The target was a DUF3194 domain-containing protein from Methanobacteriales, possibly a single domain of the full protein.

Target sequence: MKNKLKNLTQEDLNQISDFISSSAQNFISQKVSQKEINDLDIKVELSYDEKLEVDITIDLSLDDLSSASPDIVDEAIEHSFEVLEPFLDLNFRT

The site lay on a helical surface, where the target's hydrophobic F19, V83, P86, F87 and L90 sat alongside polar residues such as Q15, D18, S22, S23, N26, H79 and N91. The binder was a nanobody, numbered here sequentially along its chain.

Starting nanobody: QVQLVESGGGLVQAGGSLRLSCAASGSIDGAIMLGWYRQAPGKQRELVAAILSGGRTFYADSVKGRFTLSRDNAKNTVYLQMNSLKPEDTAVYYCNVLFETPYWGQGTQVTVSS

Modelled complex:
């Protein structure tokens, strides 16, 4: 199968985690100005025990006057998974 | 569609330096990732250095502290400054731009002699 993951090293997992975190942060930053953000915490948990499992948790606190969509966290997570697939295809499948 | 042309490869003594360039035929803004890969004979291609969406960079552990990635948006060009080169760095180096699919250059040979 062309699209199986290779055996991932710890360096590989770190790169995947950094990619996901950067993608989510960039998505939010393009839709919400920095001054509207009171706090942003992105947690990426990876599990690799036969297959790669990815859990993304985003805690976003916005200024009271922000007009940002209430869906932005869910959209950032969705976006992160969308761009993850070509990133995995390029770098981590055999 | 984007075409990529690498330059700057060659033969260098261990401890020396090279600067690779990758000129793009069109805008590379909006790419998911911009980067350099390398492939040594008999080995799989590996990611060497990348600029991710949002501007964060990362480097393979084997090159951290020795290689520096940069870009010149006015010239649509990505650079890889390679210092303190080792024989283990010998490979064909490929520029890559990732949108929904990857675009590759033709590659430039880097050979580090001891």

All structures and binding effects described here were inferred by computation, not observed. Each mutant was made from the best design so far, the incumbent, and compared with it. Mutations always refer to the nanobody.

## Mutant 1: L98->I

L98->I was predicted to weaken binding. In the starting design, this CDR3 leucine rested against the target's P86 and L90, but the mutant could not be placed reliably. Isoleucine is just as hydrophobic but branches nearer the backbone, so shape probably mattered.

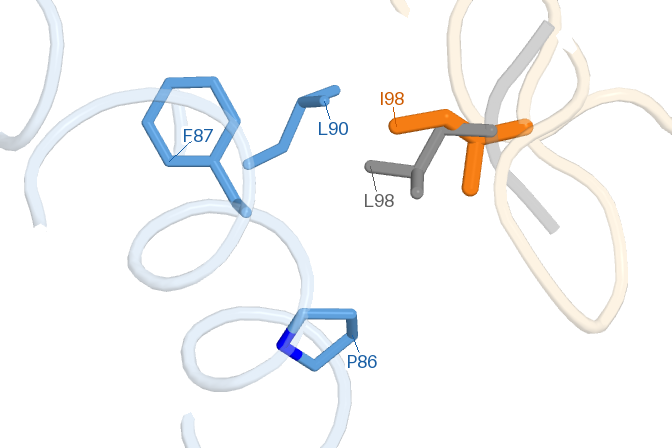
L98->I overlaid on the earlier pose near P86, F87 and L90, with the old side chain gray, the new one orange and target residues blue. Dashes in these pictures mark polar contacts in a single prediction; the discussion ignores those that don't recur across predictions.

## Mutant 2: G54->R

G54->R underperformed in silico. The CDR2 glycine had only grazed the target's N26, and arginine left the binding pose uncertain. A long side chain may have been hard to accommodate beside the helix.

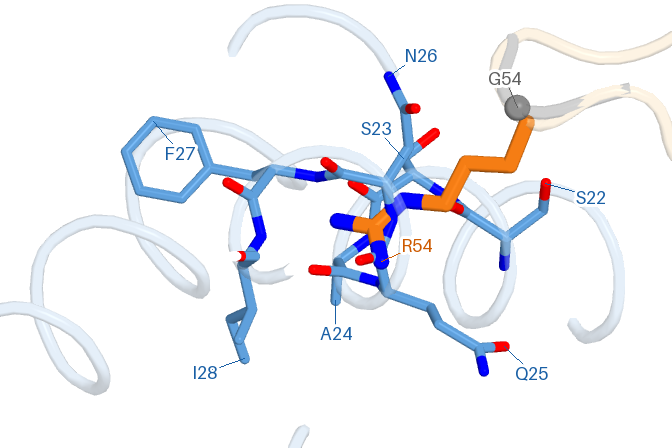
G54->R overlaid on the earlier pose, beside target residues S22 to I28.

## Mutant 3: L52->V and P102->L

Together, L52->V and P102->L were predicted to diminish binding. L52 in CDR2 had lain against the target's F19 and S22, and P102 in CDR3 against its L90. No dependable pose emerged, and either valine's shorter reach or the loss of proline's rigidity could have been responsible.

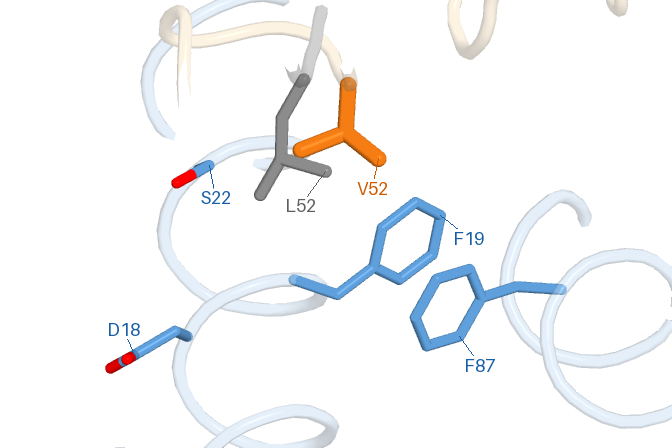
L52->V with the target's D18, F19, S22 and F87.

## Mutant 4: I32->K and L52->I

The mutant carrying I32->K and L52->I underperformed in silico. I32 in CDR1 had covered the target's F19, V83 and P86. Lysine brought a positive charge to that patch while isoleucine reshaped the neighboring contact with F19, but the pose was unresolved and neither could be singled out.

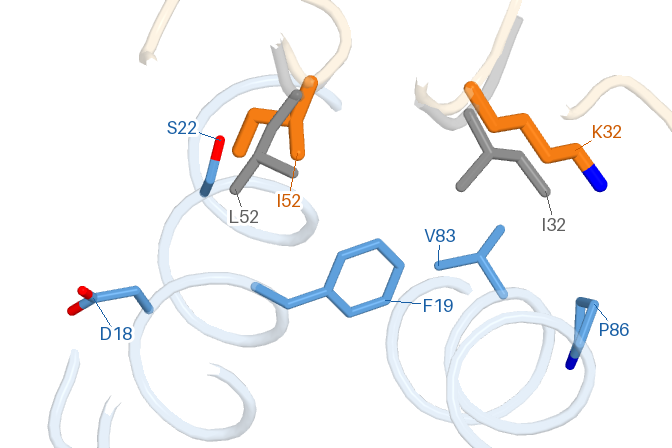
I32->K and L52->I overlaid on the earlier pose, near the target's F19, S22, V83 and P86.

## Mutant 5: R56->L and P102->T

Weaker binding was predicted for R56->L with P102->T. R56 in CDR2 had touched the target's S22 and hydrogen-bonded to its Q25, a bond leucine's side chain cannot make. Threonine replaced the proline ring that met the target's L90. Without a trustworthy pose, the two effects remained entangled.

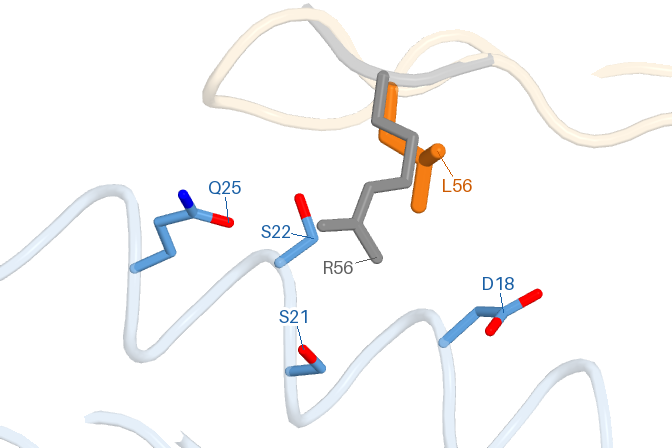
R56->L overlaid on the earlier pose, near the target's D18, S21, S22 and Q25.

## Mutant 6: E100->I

E100->I was predicted to diminish binding. This CDR3 glutamate had made only glancing contact with the target's P86, yet the mutant had no convincing pose. The contacts did not explain the result.

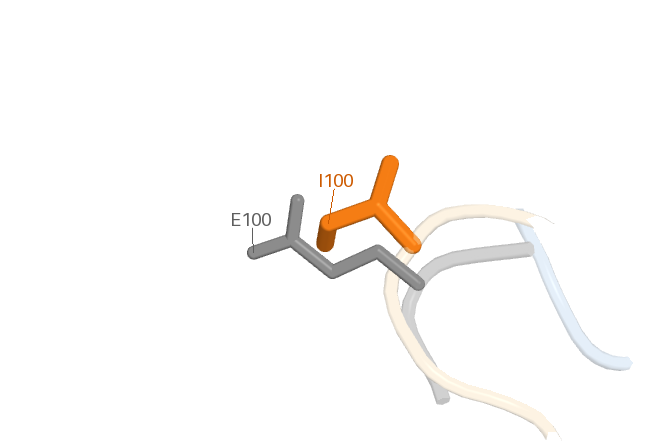
E100->I, with no target residue close enough to be drawn.

## Mutant 7: L52->P

On its own, L52->P underperformed in silico and gave no reliable pose. Proline probably could not reproduce leucine's fit against the target's F19 and S22, and it may also have distorted the CDR2 backbone.

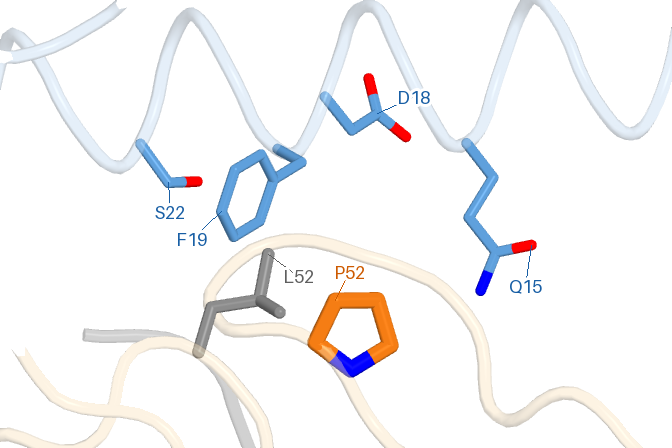
L52->P with the target's Q15, D18, F19 and S22.

## Mutant 8: L52->E and G54->S

Combining L52->E with G54->S was predicted to weaken binding. Glutamate put a negative charge where leucine had met the target's F19, close to its acidic D18, while serine added a small polar group near its N26. The charge was a plausible cause, but the pose was uncertain and the pair did not isolate it.

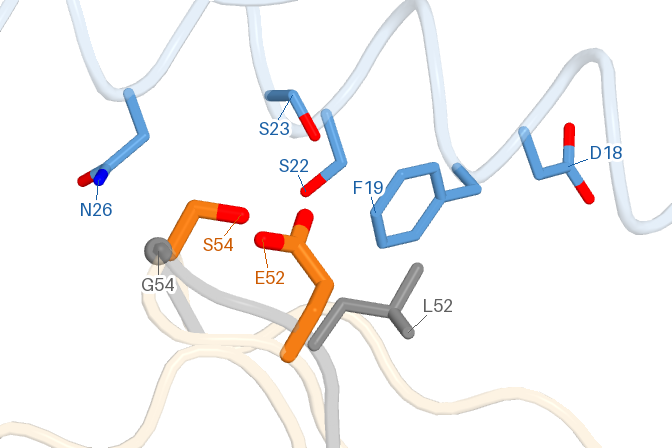
L52->E and G54->S overlaid on the earlier pose, near the target's D18, F19, S22 and N26.

## Mutant 9: R56->N and F58->Y

R56->N with F58->Y underperformed in silico, leaving the starting design as the incumbent. Asparagine shortened the side chain that had reached the target's Q25, and tyrosine added a hydroxyl to the CDR2 ring lying against its Q15. No credible pose showed which mattered.

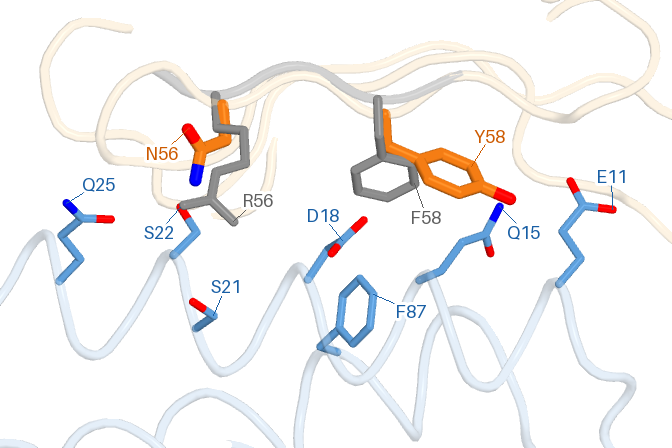
R56->N and F58->Y overlaid on the earlier pose, near the target's Q15, D18, S22 and Q25.

## Mutant 10: I32->E and F58->N

I32->E with F58->N was predicted to boost binding, and this mutant became the incumbent. E32 gave up isoleucine's contact with the target's P86, kept those with F19 and V83, and added hydrogen bonds to S23 and H79. The patch apparently had a polar rim that a carboxylate could use. N58 traded phenylalanine's contact with the target's Q15 for a hydrogen bond to D18.

Elsewhere, the nanobody's L52 reached the target's D18, its S53 switched hydrogen-bond partner from N26 to the S22 backbone, and its framework Y37 lost a bond to N91. Neither mutation could claim the gain alone.

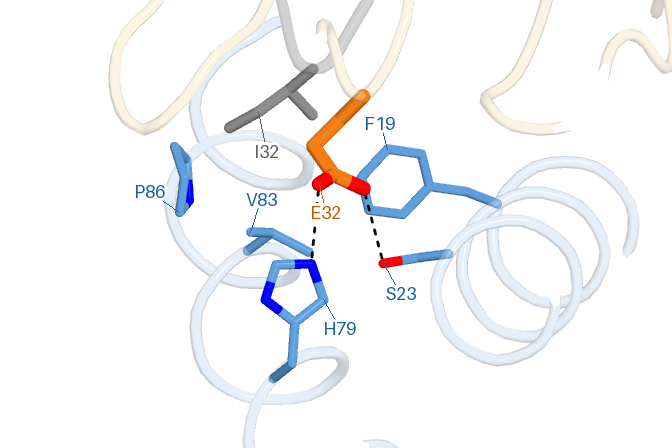
I32->E with the target's F19, S23, H79, V83 and P86.

## Mutant 11: N58->L

N58->L left predicted binding essentially unchanged and was not kept. Leucine lost the hydrogen bond to the target's D18 but lay against both Q15 and D18, while the nanobody's R56 gained bonds to the target's S21 and S22. The bond from N58 therefore seemed replaceable.

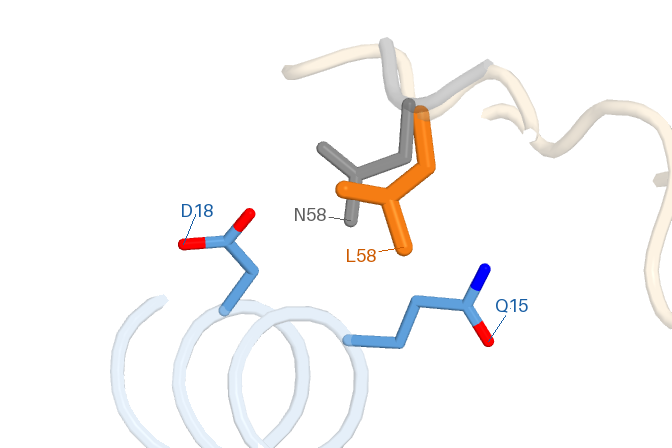
N58->L with the target's Q15 and D18.

## Mutant 12: E32->D and R56->I

The pair E32->D and R56->I outperformed the incumbent in silico and replaced it. The shorter D32 retained the contacts with the target's F19, V83, S23 and H79 and added a hydrogen bond to N26. I56 still touched the target's D18 but gave up the salt bridge arginine had formed there.

The nanobody's G30 backbone also bonded to the target's N26, and its Y37 regained the bond to N91. The richer polar network may have outweighed the lost salt bridge, although the mutations were not tested separately.

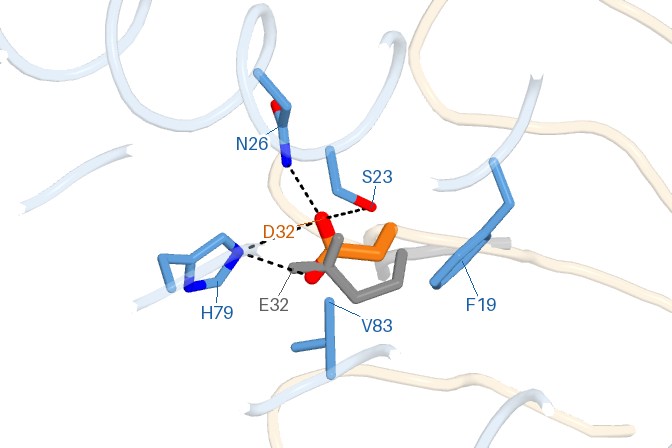
E32->D with the target's F19, S23, N26, H79 and V83.

## Mutant 13: G54->M and L98->V

G54->M with L98->V was predicted to weaken binding sharply. In the incumbent, the G54 backbone hydrogen-bonded to the target's S22, and L98 nestled among its F19, P86 and F87. The mutant had no reliable pose. Added bulk at 54, a shorter branched side chain at 98, or both could have been the cause.

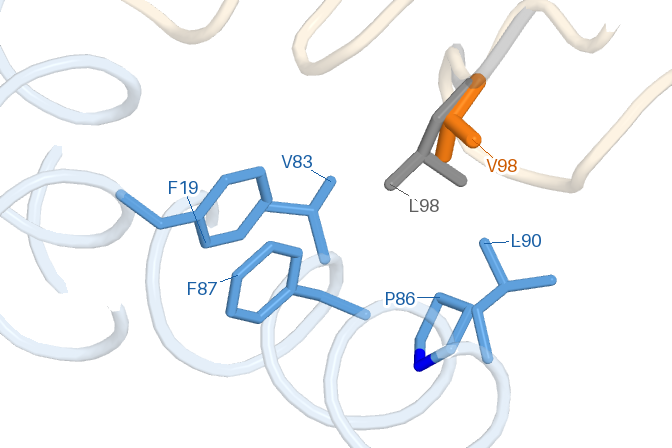
L98->V overlaid on the earlier pose, near the target's F19, P86, F87 and L90.

## Mutant 14: L98->S

L98->S alone underperformed in silico by a wide margin. A small polar serine could hardly fill leucine's place among the target's F19, P86 and F87, and the pose became uncertain. Taken with the isoleucine and valine mutants, this suggested a need for both leucine's hydrophobicity and its shape.

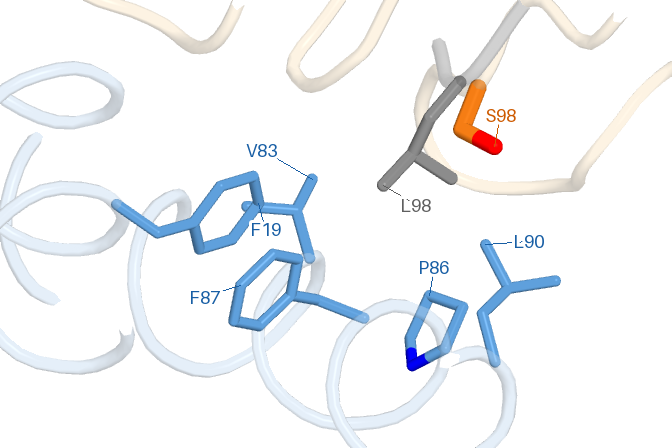
L98->S overlaid on the earlier pose, near the target's F19, P86, F87 and L90.

## Mutant 15: G54->L and F99->L

G54->L with F99->L was predicted to diminish binding. L54 kept the backbone bond to the target's S22 and added packing against S22 and Q25. In CDR3, L99 only brushed the target's V83, as phenylalanine had. These contacts did not account for the decline, though strain in either loop might have.

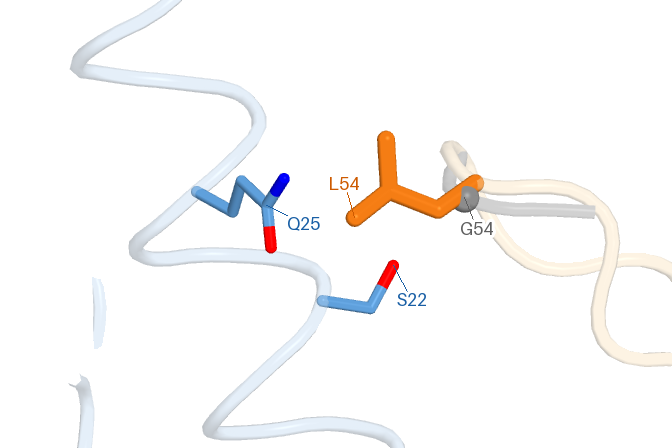
G54->L with the target's S22 and Q25.

## Mutant 16: G54->S

G54->S was predicted to strengthen binding and was carried forward. Serine preserved the backbone bond to the target's S22, added a side-chain hydrogen bond and fitted against the same residue. The nanobody's D32 also gained packing against the target's S23.

A small hydroxyl-bearing side chain seemed to suit position 54, where arginine, methionine and leucine had appeared only in poorer mutants. Serine's earlier showing had come alongside L52->E and on the starting design, either of which could have masked a benefit.

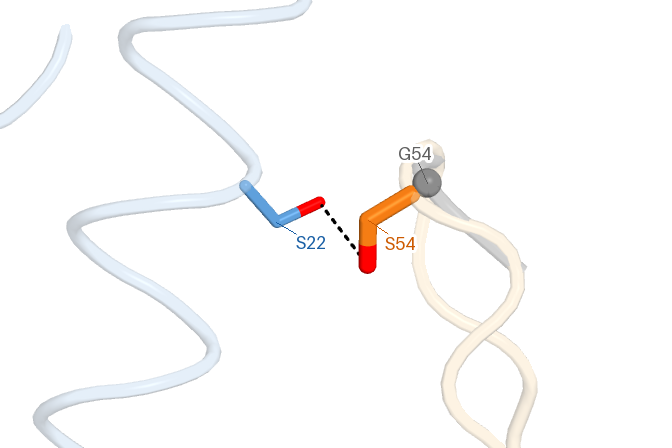
G54->S with the target's S22.

## Mutant 17: S54->G and E100->L

S54->G with E100->L underperformed in silico, so the incumbent stood. Glycine retained only the backbone bond to the target's S22. L100 skimmed the target's H79, E82, V83 and P86, where glutamate had skimmed P86 alone. Those faint contacts apparently did not make up for removing the serine.

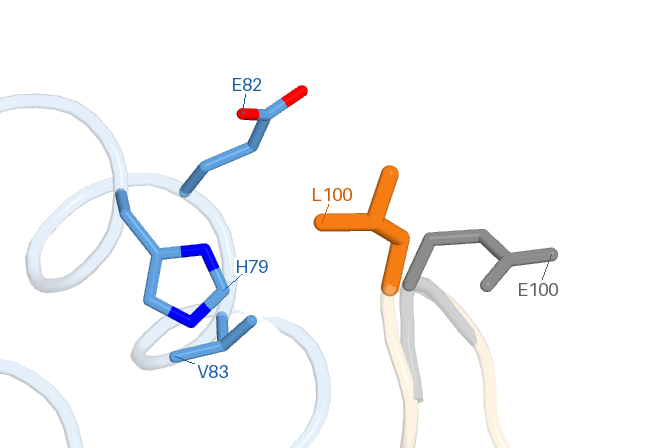
E100->L with the target's H79, E82 and V83.

## What the predictions favored

Mutant 16 was the best design overall. It carried I32->D, G54->S, R56->I and F58->N, had a confidently modelled interface, and far outperformed the starting nanobody in silico.

Final nanobody: QVQLVESGGGLVQAGGSLRLSCAASGSIDGADMLGWYRQAPGKQRELVAAILSSGITNYADSVKGRFTLSRDNAKNTVYLQMNSLKPEDTAVYYCNVLFETPYWGQGTQVTVSS

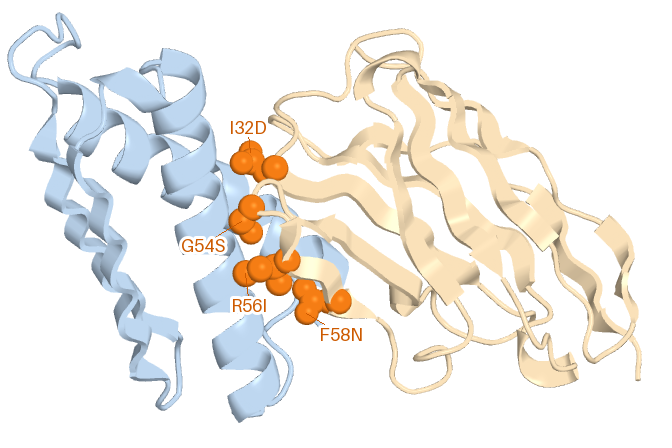
The final complex, with the target pale blue, the nanobody pale orange and side chains that differ from the start as orange spheres.

The predictions favored a hydrophobic center bordered by short polar side chains. Leucine at nanobody position 98 met the target's F19, P86 and F87, and leucine at 52 met D18, F19 and S22. The nanobody's M33 touched F87, while its P102 and framework W104 covered L90.

At the border, the preferred nanobody residues were aspartate at 32, bonding to the target's S23, N26 and H79, and serines at 53 and 54, bonding to S22. Framework Y37 supplied a bond to the target's N91. Nanobody positions 56 and 58 looked less exacting: isoleucine at 56 served without a salt bridge to the target's D18, and asparagine or leucine at 58 did about equally well, with N58 ending up against the target's Q15.

The predictions argued against replacing the nanobody's L98 or L52, even conservatively, and against bulky residues at 54 or hydrophobic ones at 100. Lysine at 32 and replacements for P102 also looked unfavorable, though these, like several mutations at 52, 54 and 100, were seen only in pairs.